A nanobody against a Pedobacter antarcticus rhodanese domain

The surface covered by the binder was a helical face of the rhodanese domain-containing protein from Pedobacter antarcticus, along with nearby loops and the N-terminal segment. It combined exposed hydrophobic side chains with polar and charged ones, including several glutamates.

Target sequence: MDAPEISPADFLLIKDNPSYLVIDVREPGEMPEAKGFPFVKIPLSELQRSIPFLLQNQVILFCHAGVRSLIAAEILKEAYPNKSFFSLKGGILRLPSL

The binder was a 117-residue nanobody, whose three variable loops are called CDR1, CDR2 and CDR3.

Starting sequence: QVQLQESGGGLVQPGGSLRLSCAASGSTIIRNSVGWYRQAPGKQREPVAISLFTGRLYYAEPVKGRFTISRDNAQNKVYLQMNSLKPEDTAVYYCWLYDLKRFEESWGQGTQVTVSS

A model of the two together, with the target as the first chain:
């Protein structure tokens, strides 16, 4: 059973769609800086301590290389079984410059 | 203190197979995320295969269908079966554990896999 992921190409098609929430789960100060799309930062450590309130039904999570965001997606899916959570495949490293 | 020790690397011809093993101590693999990363010369370390704490599996696209991650919870070990090996699989392979209770990553020292004629 494969973990739920979204490709960089598909992410670029929806990154500005307000029906999607984009979450950066990296710790503060990690490089490269995320830019070129709306997002909120909720580090994986904070997300594990307290499940955030989420308005959107479609959520995309990203990190540096795409593994921490898979963990975050699984945690959130357990808390919100009726929402959709996707990890950006390959993380921010696989996004082109925006 | 979590310690991860890899074994099973080596030199193999293209098309061959290897099985990597990782023995964990200081933390259980049960209810934790575990897996394998690799780093080829001049490249960044990248994930290869991950067994998430929920039982979901992740495989990097270049290894899908060729590599299989598995666990032995009783021995606290993680395995990577690598089949149909290619020269581009040449890298140092690192065992990785994310401890869900401590919010901490742990890494092994790495084991070299070389795929060459």

All structures and effects on binding described here were computed, and none was tested by experiment. A script chose each change and applied it to the parent, the best design up to that point. Residues are numbered sequentially along each chain, without an antibody numbering scheme.

The first design, with tryptophan in place of Arg56 in CDR2, was classed as neutral for predicted affinity. The arginine had formed a salt bridge with target Glu74 and a hydrogen bond to the backbone of target Asp2. Tryptophan gave up both but still lay against the target's N-terminal segment and Glu74, and it reached Ala73 and Lys77. That wider contact, with new hydrogen bonds from nearby binder residues to target Glu74, may have offset the loss. The parent was kept.

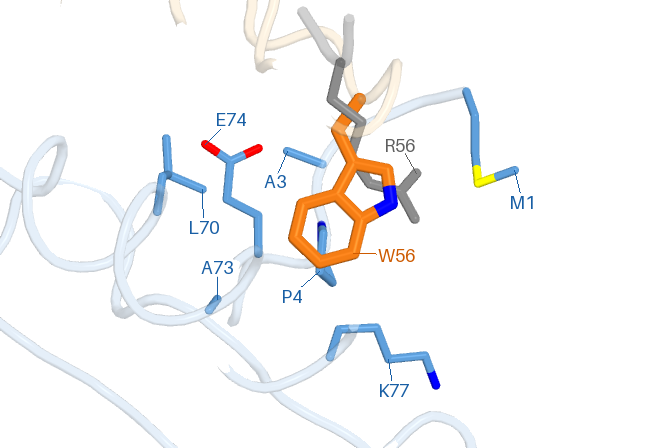
Tryptophan (orange) in place of binder Arg56 (gray), with target residues in blue, including Ala73, Glu74 and Lys77. Here and below, any dashes link polar atoms that lie close in one sampled model; the description keeps to bonds found in a majority of the models.

The variant with tyrosine in place of Leu52 in CDR2 was predicted to preserve affinity. Leucine had touched target Leu70 and Glu74, whereas tyrosine met Val67, Leu70 and Ile71. Binder Thr54 lost its hydrogen bond to target Glu74, while binder Arg56 gained a salt bridge to target Glu5. Gains and losses apparently balanced, and leucine stayed.

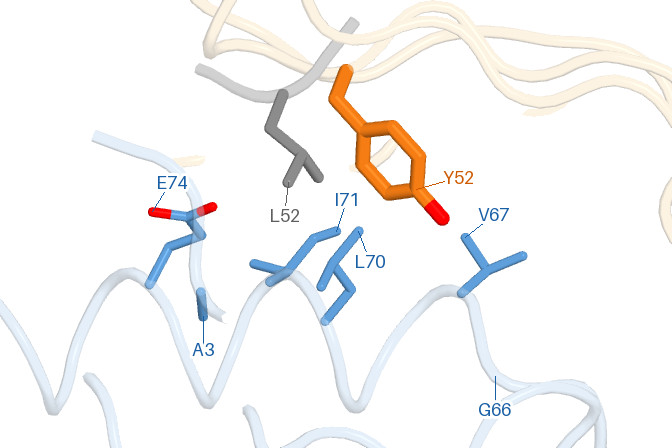
Tyrosine in place of binder Leu52, near target Val67, Leu70, Ile71 and Glu74.

Consider tryptophan in place of Tyr58, also in CDR2. It helped predicted binding greatly. Tyrosine had rested against target Glu5 and Leu70, and tryptophan kept the leucine contact while forming a hydrogen bond to Glu5. An indole offers both a broad nonpolar face and an NH donor, which plausibly suited a site with a leucine beside a carboxylate. This design became the parent.

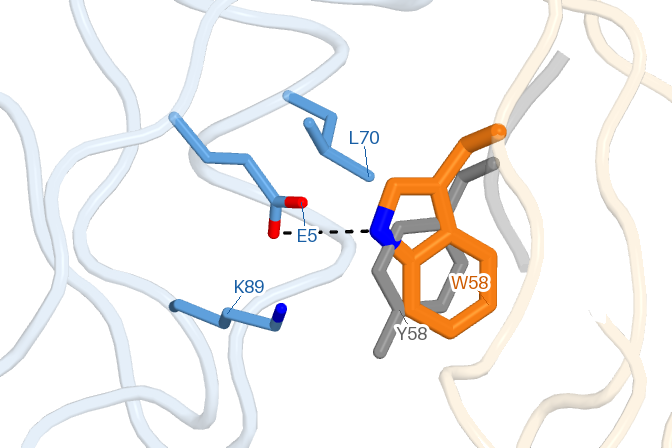
Tryptophan in place of binder Tyr58, with target Glu5, Leu70 and Lys89.

For phenylalanine in place of Leu57, binding was expected to hold. Both versions of this CDR2 residue made backbone hydrogen bonds to the backbone of target Met1 and Ala3. Because the interaction ran through the main chain, a larger side chain probably had little to add. The change was not kept.

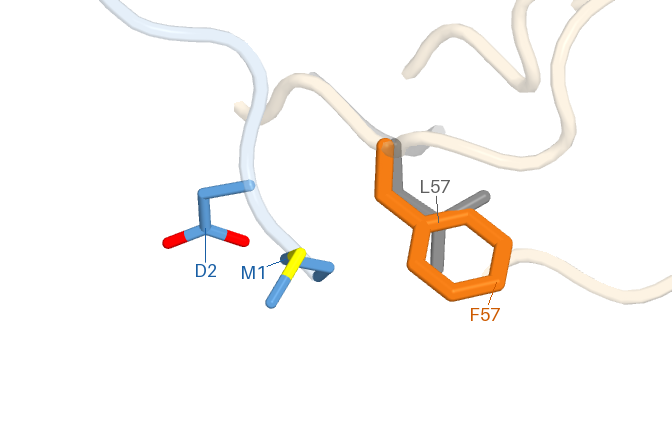
Phenylalanine in place of binder Leu57, beside target Met1 and Asp2.

The binder bearing glycine in place of Arg31 underperformed the parent in the predictions. This CDR1 arginine had formed a salt bridge with target Glu78, and glycine made no lasting contact. Losing the charge pair was a likely cause, though glycine may also have loosened the loop.

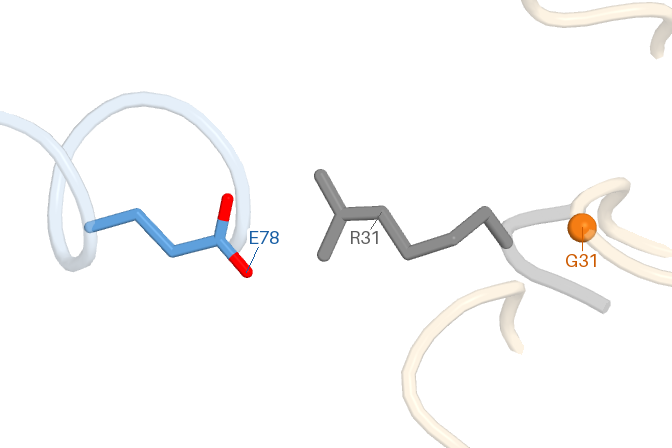
Glycine in place of binder Arg31, with target Glu78.

Histidine in place of Arg56 made the nanobody bind worse in the model. Arginine had stretched along the target from Met1 to Pro4 and paired its charge with Glu74. Histidine touched only target Met1 and Glu74, with a hydrogen bond replacing the salt bridge. Being shorter and mostly uncharged, it seemed unable to supply either the reach or the electrostatic attraction of arginine.

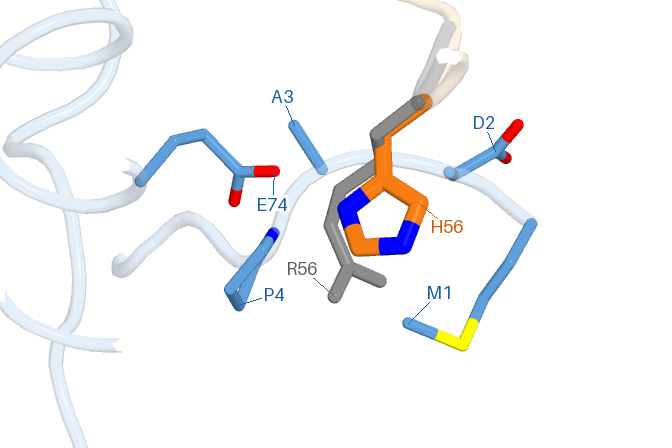
Histidine in place of binder Arg56, with target Met1 through Pro4 and Glu74.

Valine in place of Tyr98, in CDR3, was classified as neutral for computed affinity. Tyrosine had contacted target Leu44, Gln48 and Ile71 and made a hydrogen bond to Gln48. Valine retained only Ile71, but binder Leu100 now met target Ile75, and binder Phe103 met target Leu44 and Arg68. These neighbors may have compensated. The parent remained unchanged.

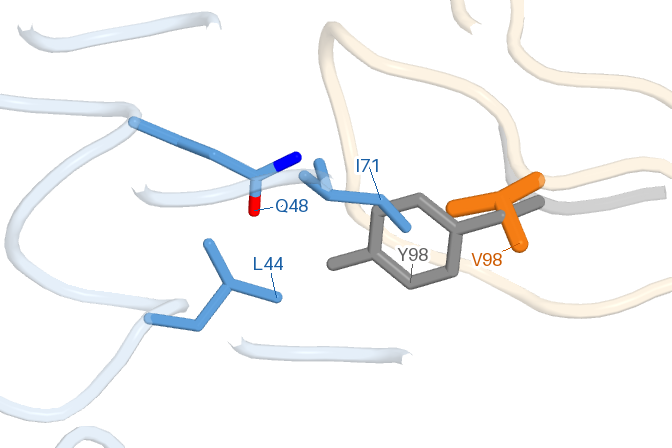
Valine in place of binder Tyr98, near target Leu44, Gln48 and Ile71.

The variant with valine in place of Trp58 was predicted to have lower affinity. Valine still touched target Leu70 but could not donate a hydrogen bond to Glu5, and binder Leu57 lost its backbone bond to target Met1. A small hydrophobic contact appeared to be an incomplete substitute for the indole.

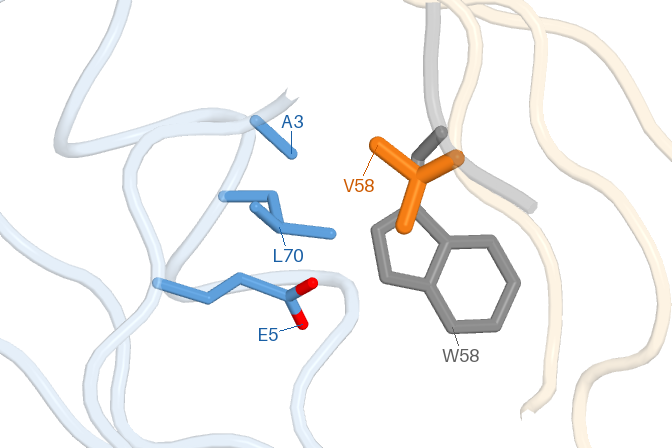
Valine in place of binder Trp58, with target Ala3, Glu5 and Leu70.

Take leucine in place of Phe53 in CDR2. It hurt predicted binding severely. The phenyl ring had lain across Ile71, Glu74 and Ile75 of the target helix. With leucine, the binder could not be placed reliably on the target, so there were no new contacts to interpret. The broad, flat ring may have been needed to seat the loop.

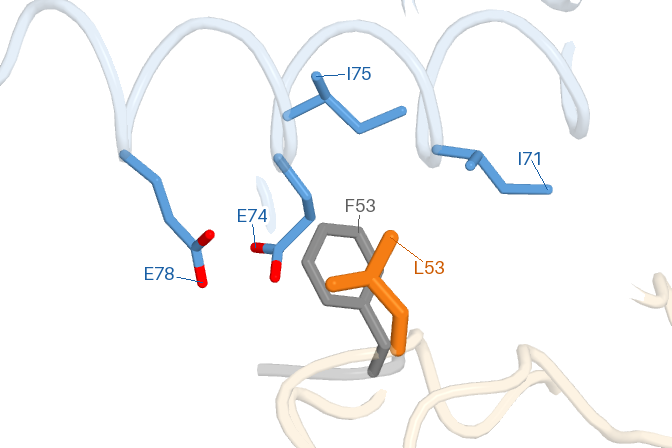
Leucine in place of binder Phe53, with target Ile71, Glu74, Ile75 and Glu78.

For alanine in place of Tyr98, the model expected binding to stay about level. Alanine only grazed target Ile71 and gave up the tyrosine's contacts with Leu44 and Gln48, while binder Leu100 picked up target Ile75. Together with the valine result, this suggested that the tyrosine's ring and hydrogen bond brought little net benefit. Alanine was not carried forward.

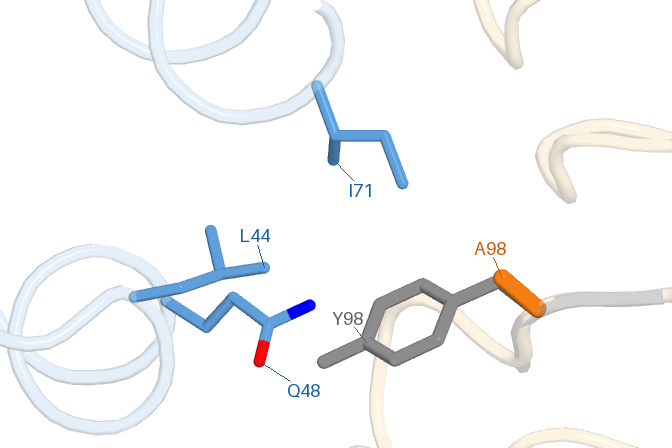
Alanine in place of binder Tyr98, near target Leu44, Gln48 and Ile71.

The binder bearing glycine in place of Arg56 fell far below the parent in predicted binding. The salt bridge to target Glu74 vanished, and contact with the target's N-terminal segment dwindled to a brush with Met1. Binder Leu57 also lost its backbone bond to target Ala3. The penalty exceeded that of histidine, consistent with removing the side chain altogether.

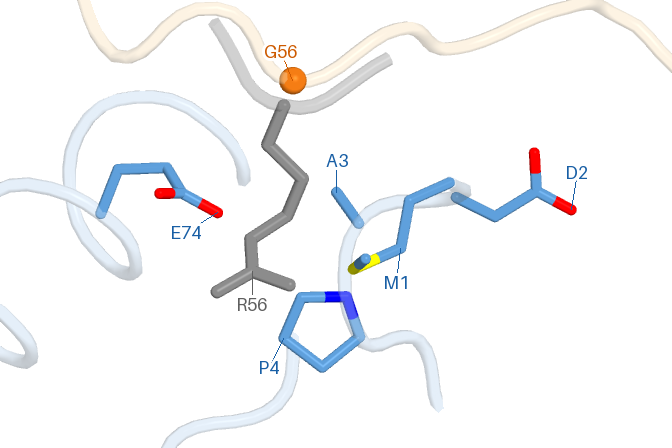
Glycine in place of binder Arg56, with target Met1 through Pro4 and Glu74.

Leucine in place of Ser33, in CDR1, made modeled binding far worse. Serine had touched target Ile71, and leucine reached Glu74 as well. However, binder Ile50 lost target Val67, and binder Leu52 lost target Leu70 and Ile71. The extra bulk seemed to push CDR2 off these hydrophobic residues, a reason to look beyond the changed side chain when judging a design.

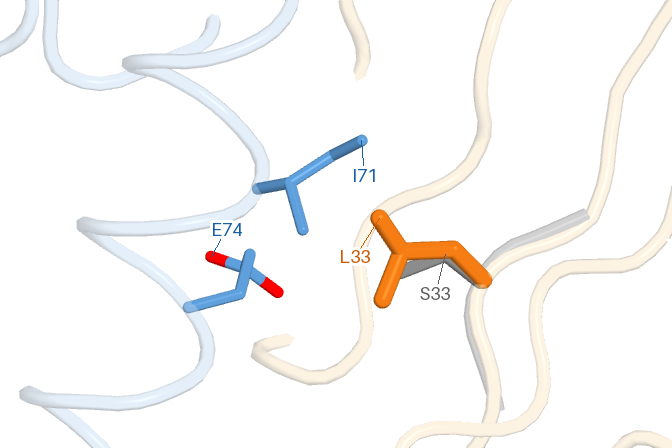
Leucine in place of binder Ser33, with the old binder laid onto the new pose beside target Ile71 and Glu74.

Phenylalanine in place of Trp58 was classed as reducing predicted affinity. It sat against target Glu5 and Leu70, but its ring had no donor for the hydrogen bond to Glu5. No other contacts changed, which pointed to that bond, or the larger indole surface, as tryptophan's advantage.

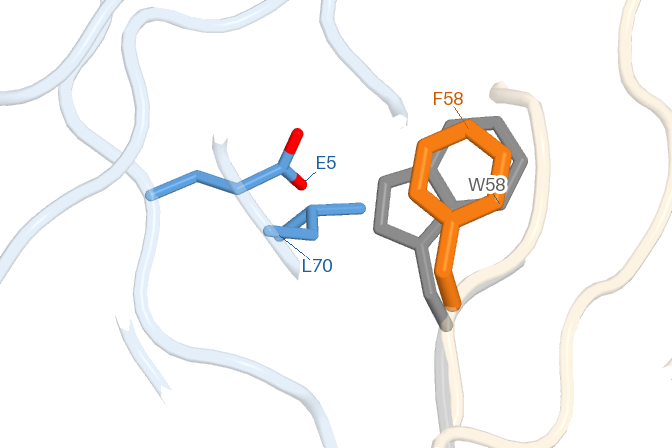
Phenylalanine in place of binder Trp58, with target Glu5 and Leu70.

The variant with methionine in place of Tyr98 was predicted to have higher affinity. Of the tyrosine's partners, methionine kept only target Ile71. Binder Leu100 gained contact with target Gln48, and binder Phe103 moved from target Gln48 and Arg49 to Glu27 and Leu44. A long, flexible side chain may have let CDR3 settle more comfortably, although valine had also touched Ile71 without benefit, so the contacts were only a partial explanation. This design, carrying Trp58 and Met98, became the parent.

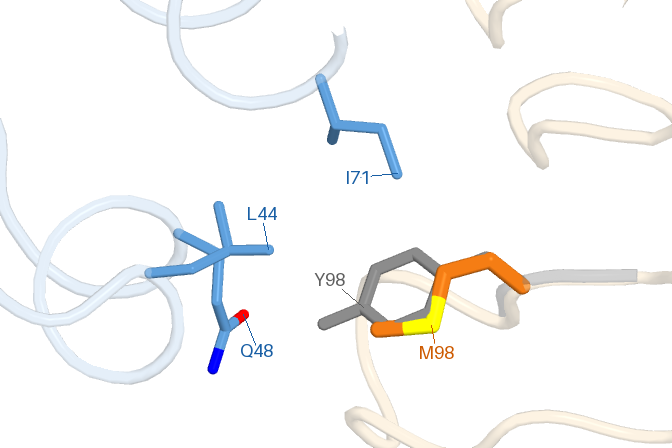
Methionine in place of binder Tyr98, near target Leu44, Gln48 and Ile71.

Consider again tryptophan in place of Arg56, now on this parent. It hurt predicted binding. As before, tryptophan traded the salt bridge with target Glu74 for contact with Ala73 and Lys77. This time binder Phe53 also lost target Ile71 and Ile75, which may have tipped the balance. A change tolerated in one parent need not be tolerated in another.

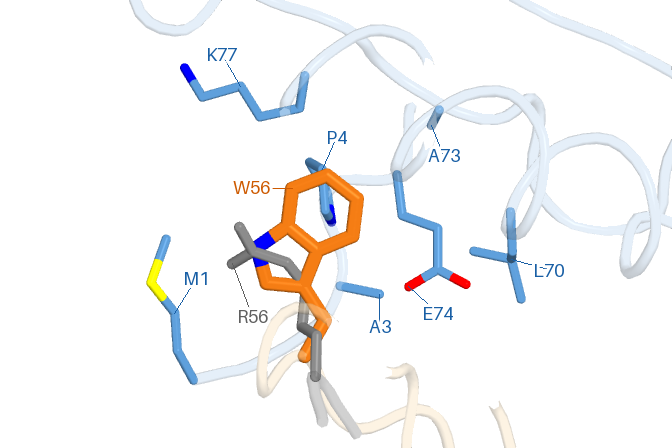
Tryptophan in place of binder Arg56, with target Ala3, Pro4, Ala73, Glu74 and Lys77.

For phenylalanine in place of Leu100 in CDR3, binding was expected to fall. Leucine had leaned on target Gln48 and Ile75. Phenylalanine kept Ile75 and made a backbone hydrogen bond to Gln48, while binder Phe103 lost target Glu27. These modest shifts did not clearly explain the decline.

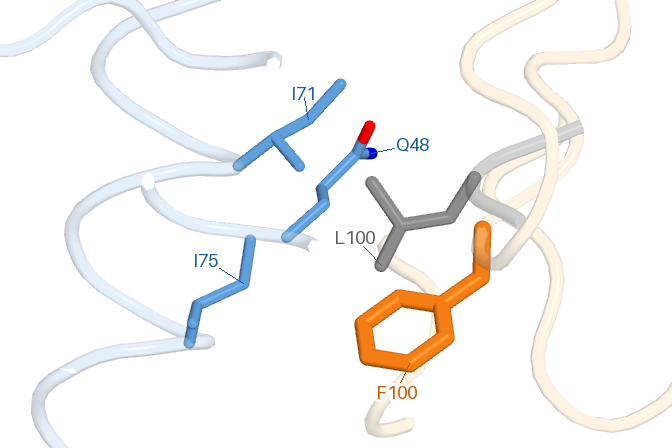
Phenylalanine in place of binder Leu100, with target Gln48, Ile71 and Ile75.

The binder bearing serine in place of Leu100 performed like the parent in the predictions. Serine lost target Ile75 and scarcely reached Gln48, but binder Phe103 took up both, perhaps compensating. Phe103 again lost target Glu27, so that loss alone was unlikely to explain the previous result. Leucine was retained.

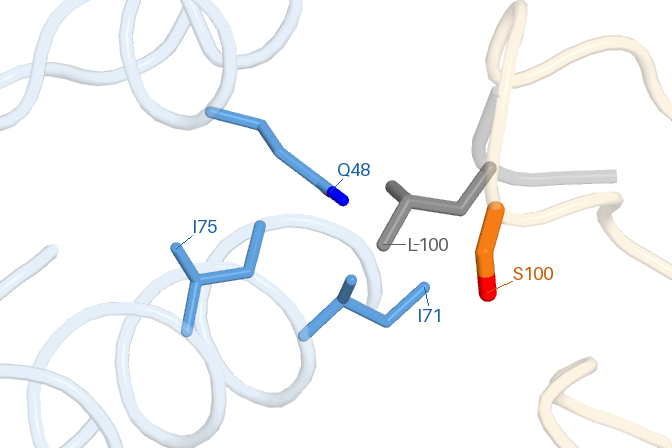
Serine in place of binder Leu100, with target Gln48, Ile71 and Ile75.

Tyrosine in place of Trp58, a return to the starting residue, made computed binding worse. The ring touched target Glu5 and Leu70, but the hydrogen bond to Glu5 was gone. Tyrosine has a donor of its own, so the position of the donor probably mattered as much as its presence.

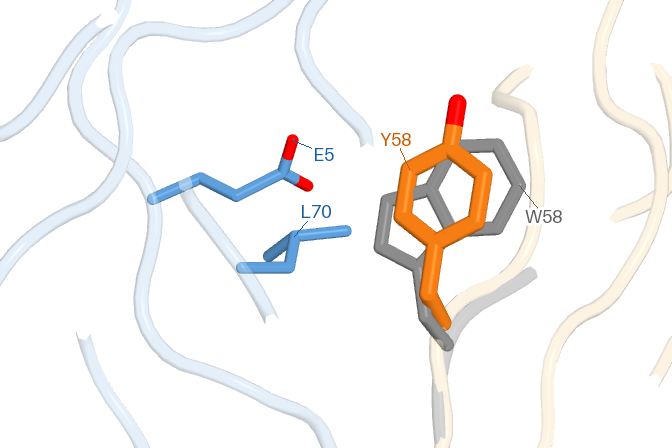
Tyrosine in place of binder Trp58, with target Glu5 and Leu70.

Proline in place of Leu57 was classified as enhancing predicted affinity. Like leucine in this parent, it made a backbone hydrogen bond with target Ala3, something proline can do through its carbonyl despite lacking an amide hydrogen. Binder Arg56 lost contact with target Pro4, and binder Glu61 sat less snugly against target Lys89, so the contacts did not explain the gain. Proline may have stiffened CDR2 in a shape suited to the target. The change was kept.

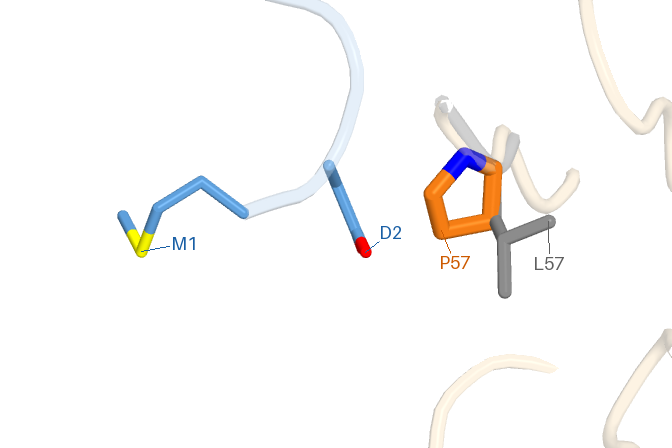
Proline in place of binder Leu57, beside target Met1 and Asp2.

That design was the best overall, combining proline in place of Leu57, tryptophan in place of Tyr58 and methionine in place of Tyr98. It was predicted to bind far better than the starting nanobody, and its interface was modeled with confidence.

Final sequence: QVQLQESGGGLVQPGGSLRLSCAASGSTIIRNSVGWYRQAPGKQREPVAISLFTGRPWYAEPVKGRFTISRDNAQNKVYLQMNSLKPEDTAVYYCWLMDLKRFEESWGQGTQVTVSS

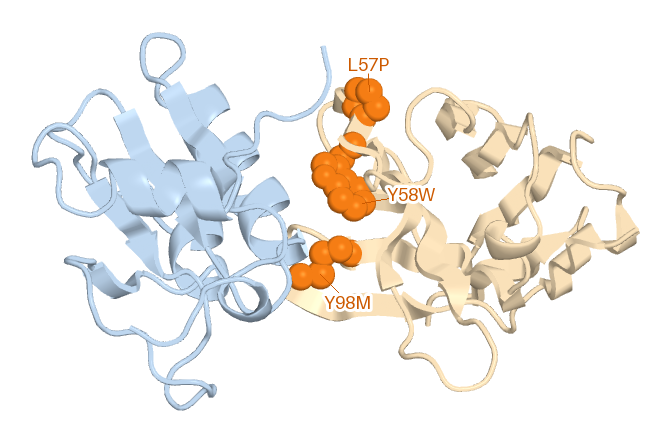
The whole final complex, with the target pale blue, the binder pale orange and the side chains that differ from the start as orange spheres.

The predictions favored a binder that covered the target's hydrophobic strip of Val67, Leu70, Ile71 and Ile75 while offering polar partners to the glutamates around it. CDR2 carried much of that interface. Binder position 58 did best with tryptophan, which touched target Leu70 and donated a hydrogen bond to Glu5, and binder position 53 strongly preferred phenylalanine to leucine. Arginines were favored at binder positions 56 and 31, opposite target Glu74 and Glu78 respectively. Binder position 57 acted through its backbone and did best with proline. CDR3 was more forgiving, with methionine preferred at position 98 and either leucine or serine accepted at 100.

The predictions argued against shortening either of those binder arginines, replacing Trp58 with a smaller ring or valine, and enlarging Ser33 to leucine or Leu100 to phenylalanine. They favored keeping binder position 33 small and the aromatic and charged side chains of CDR2 in place against the target.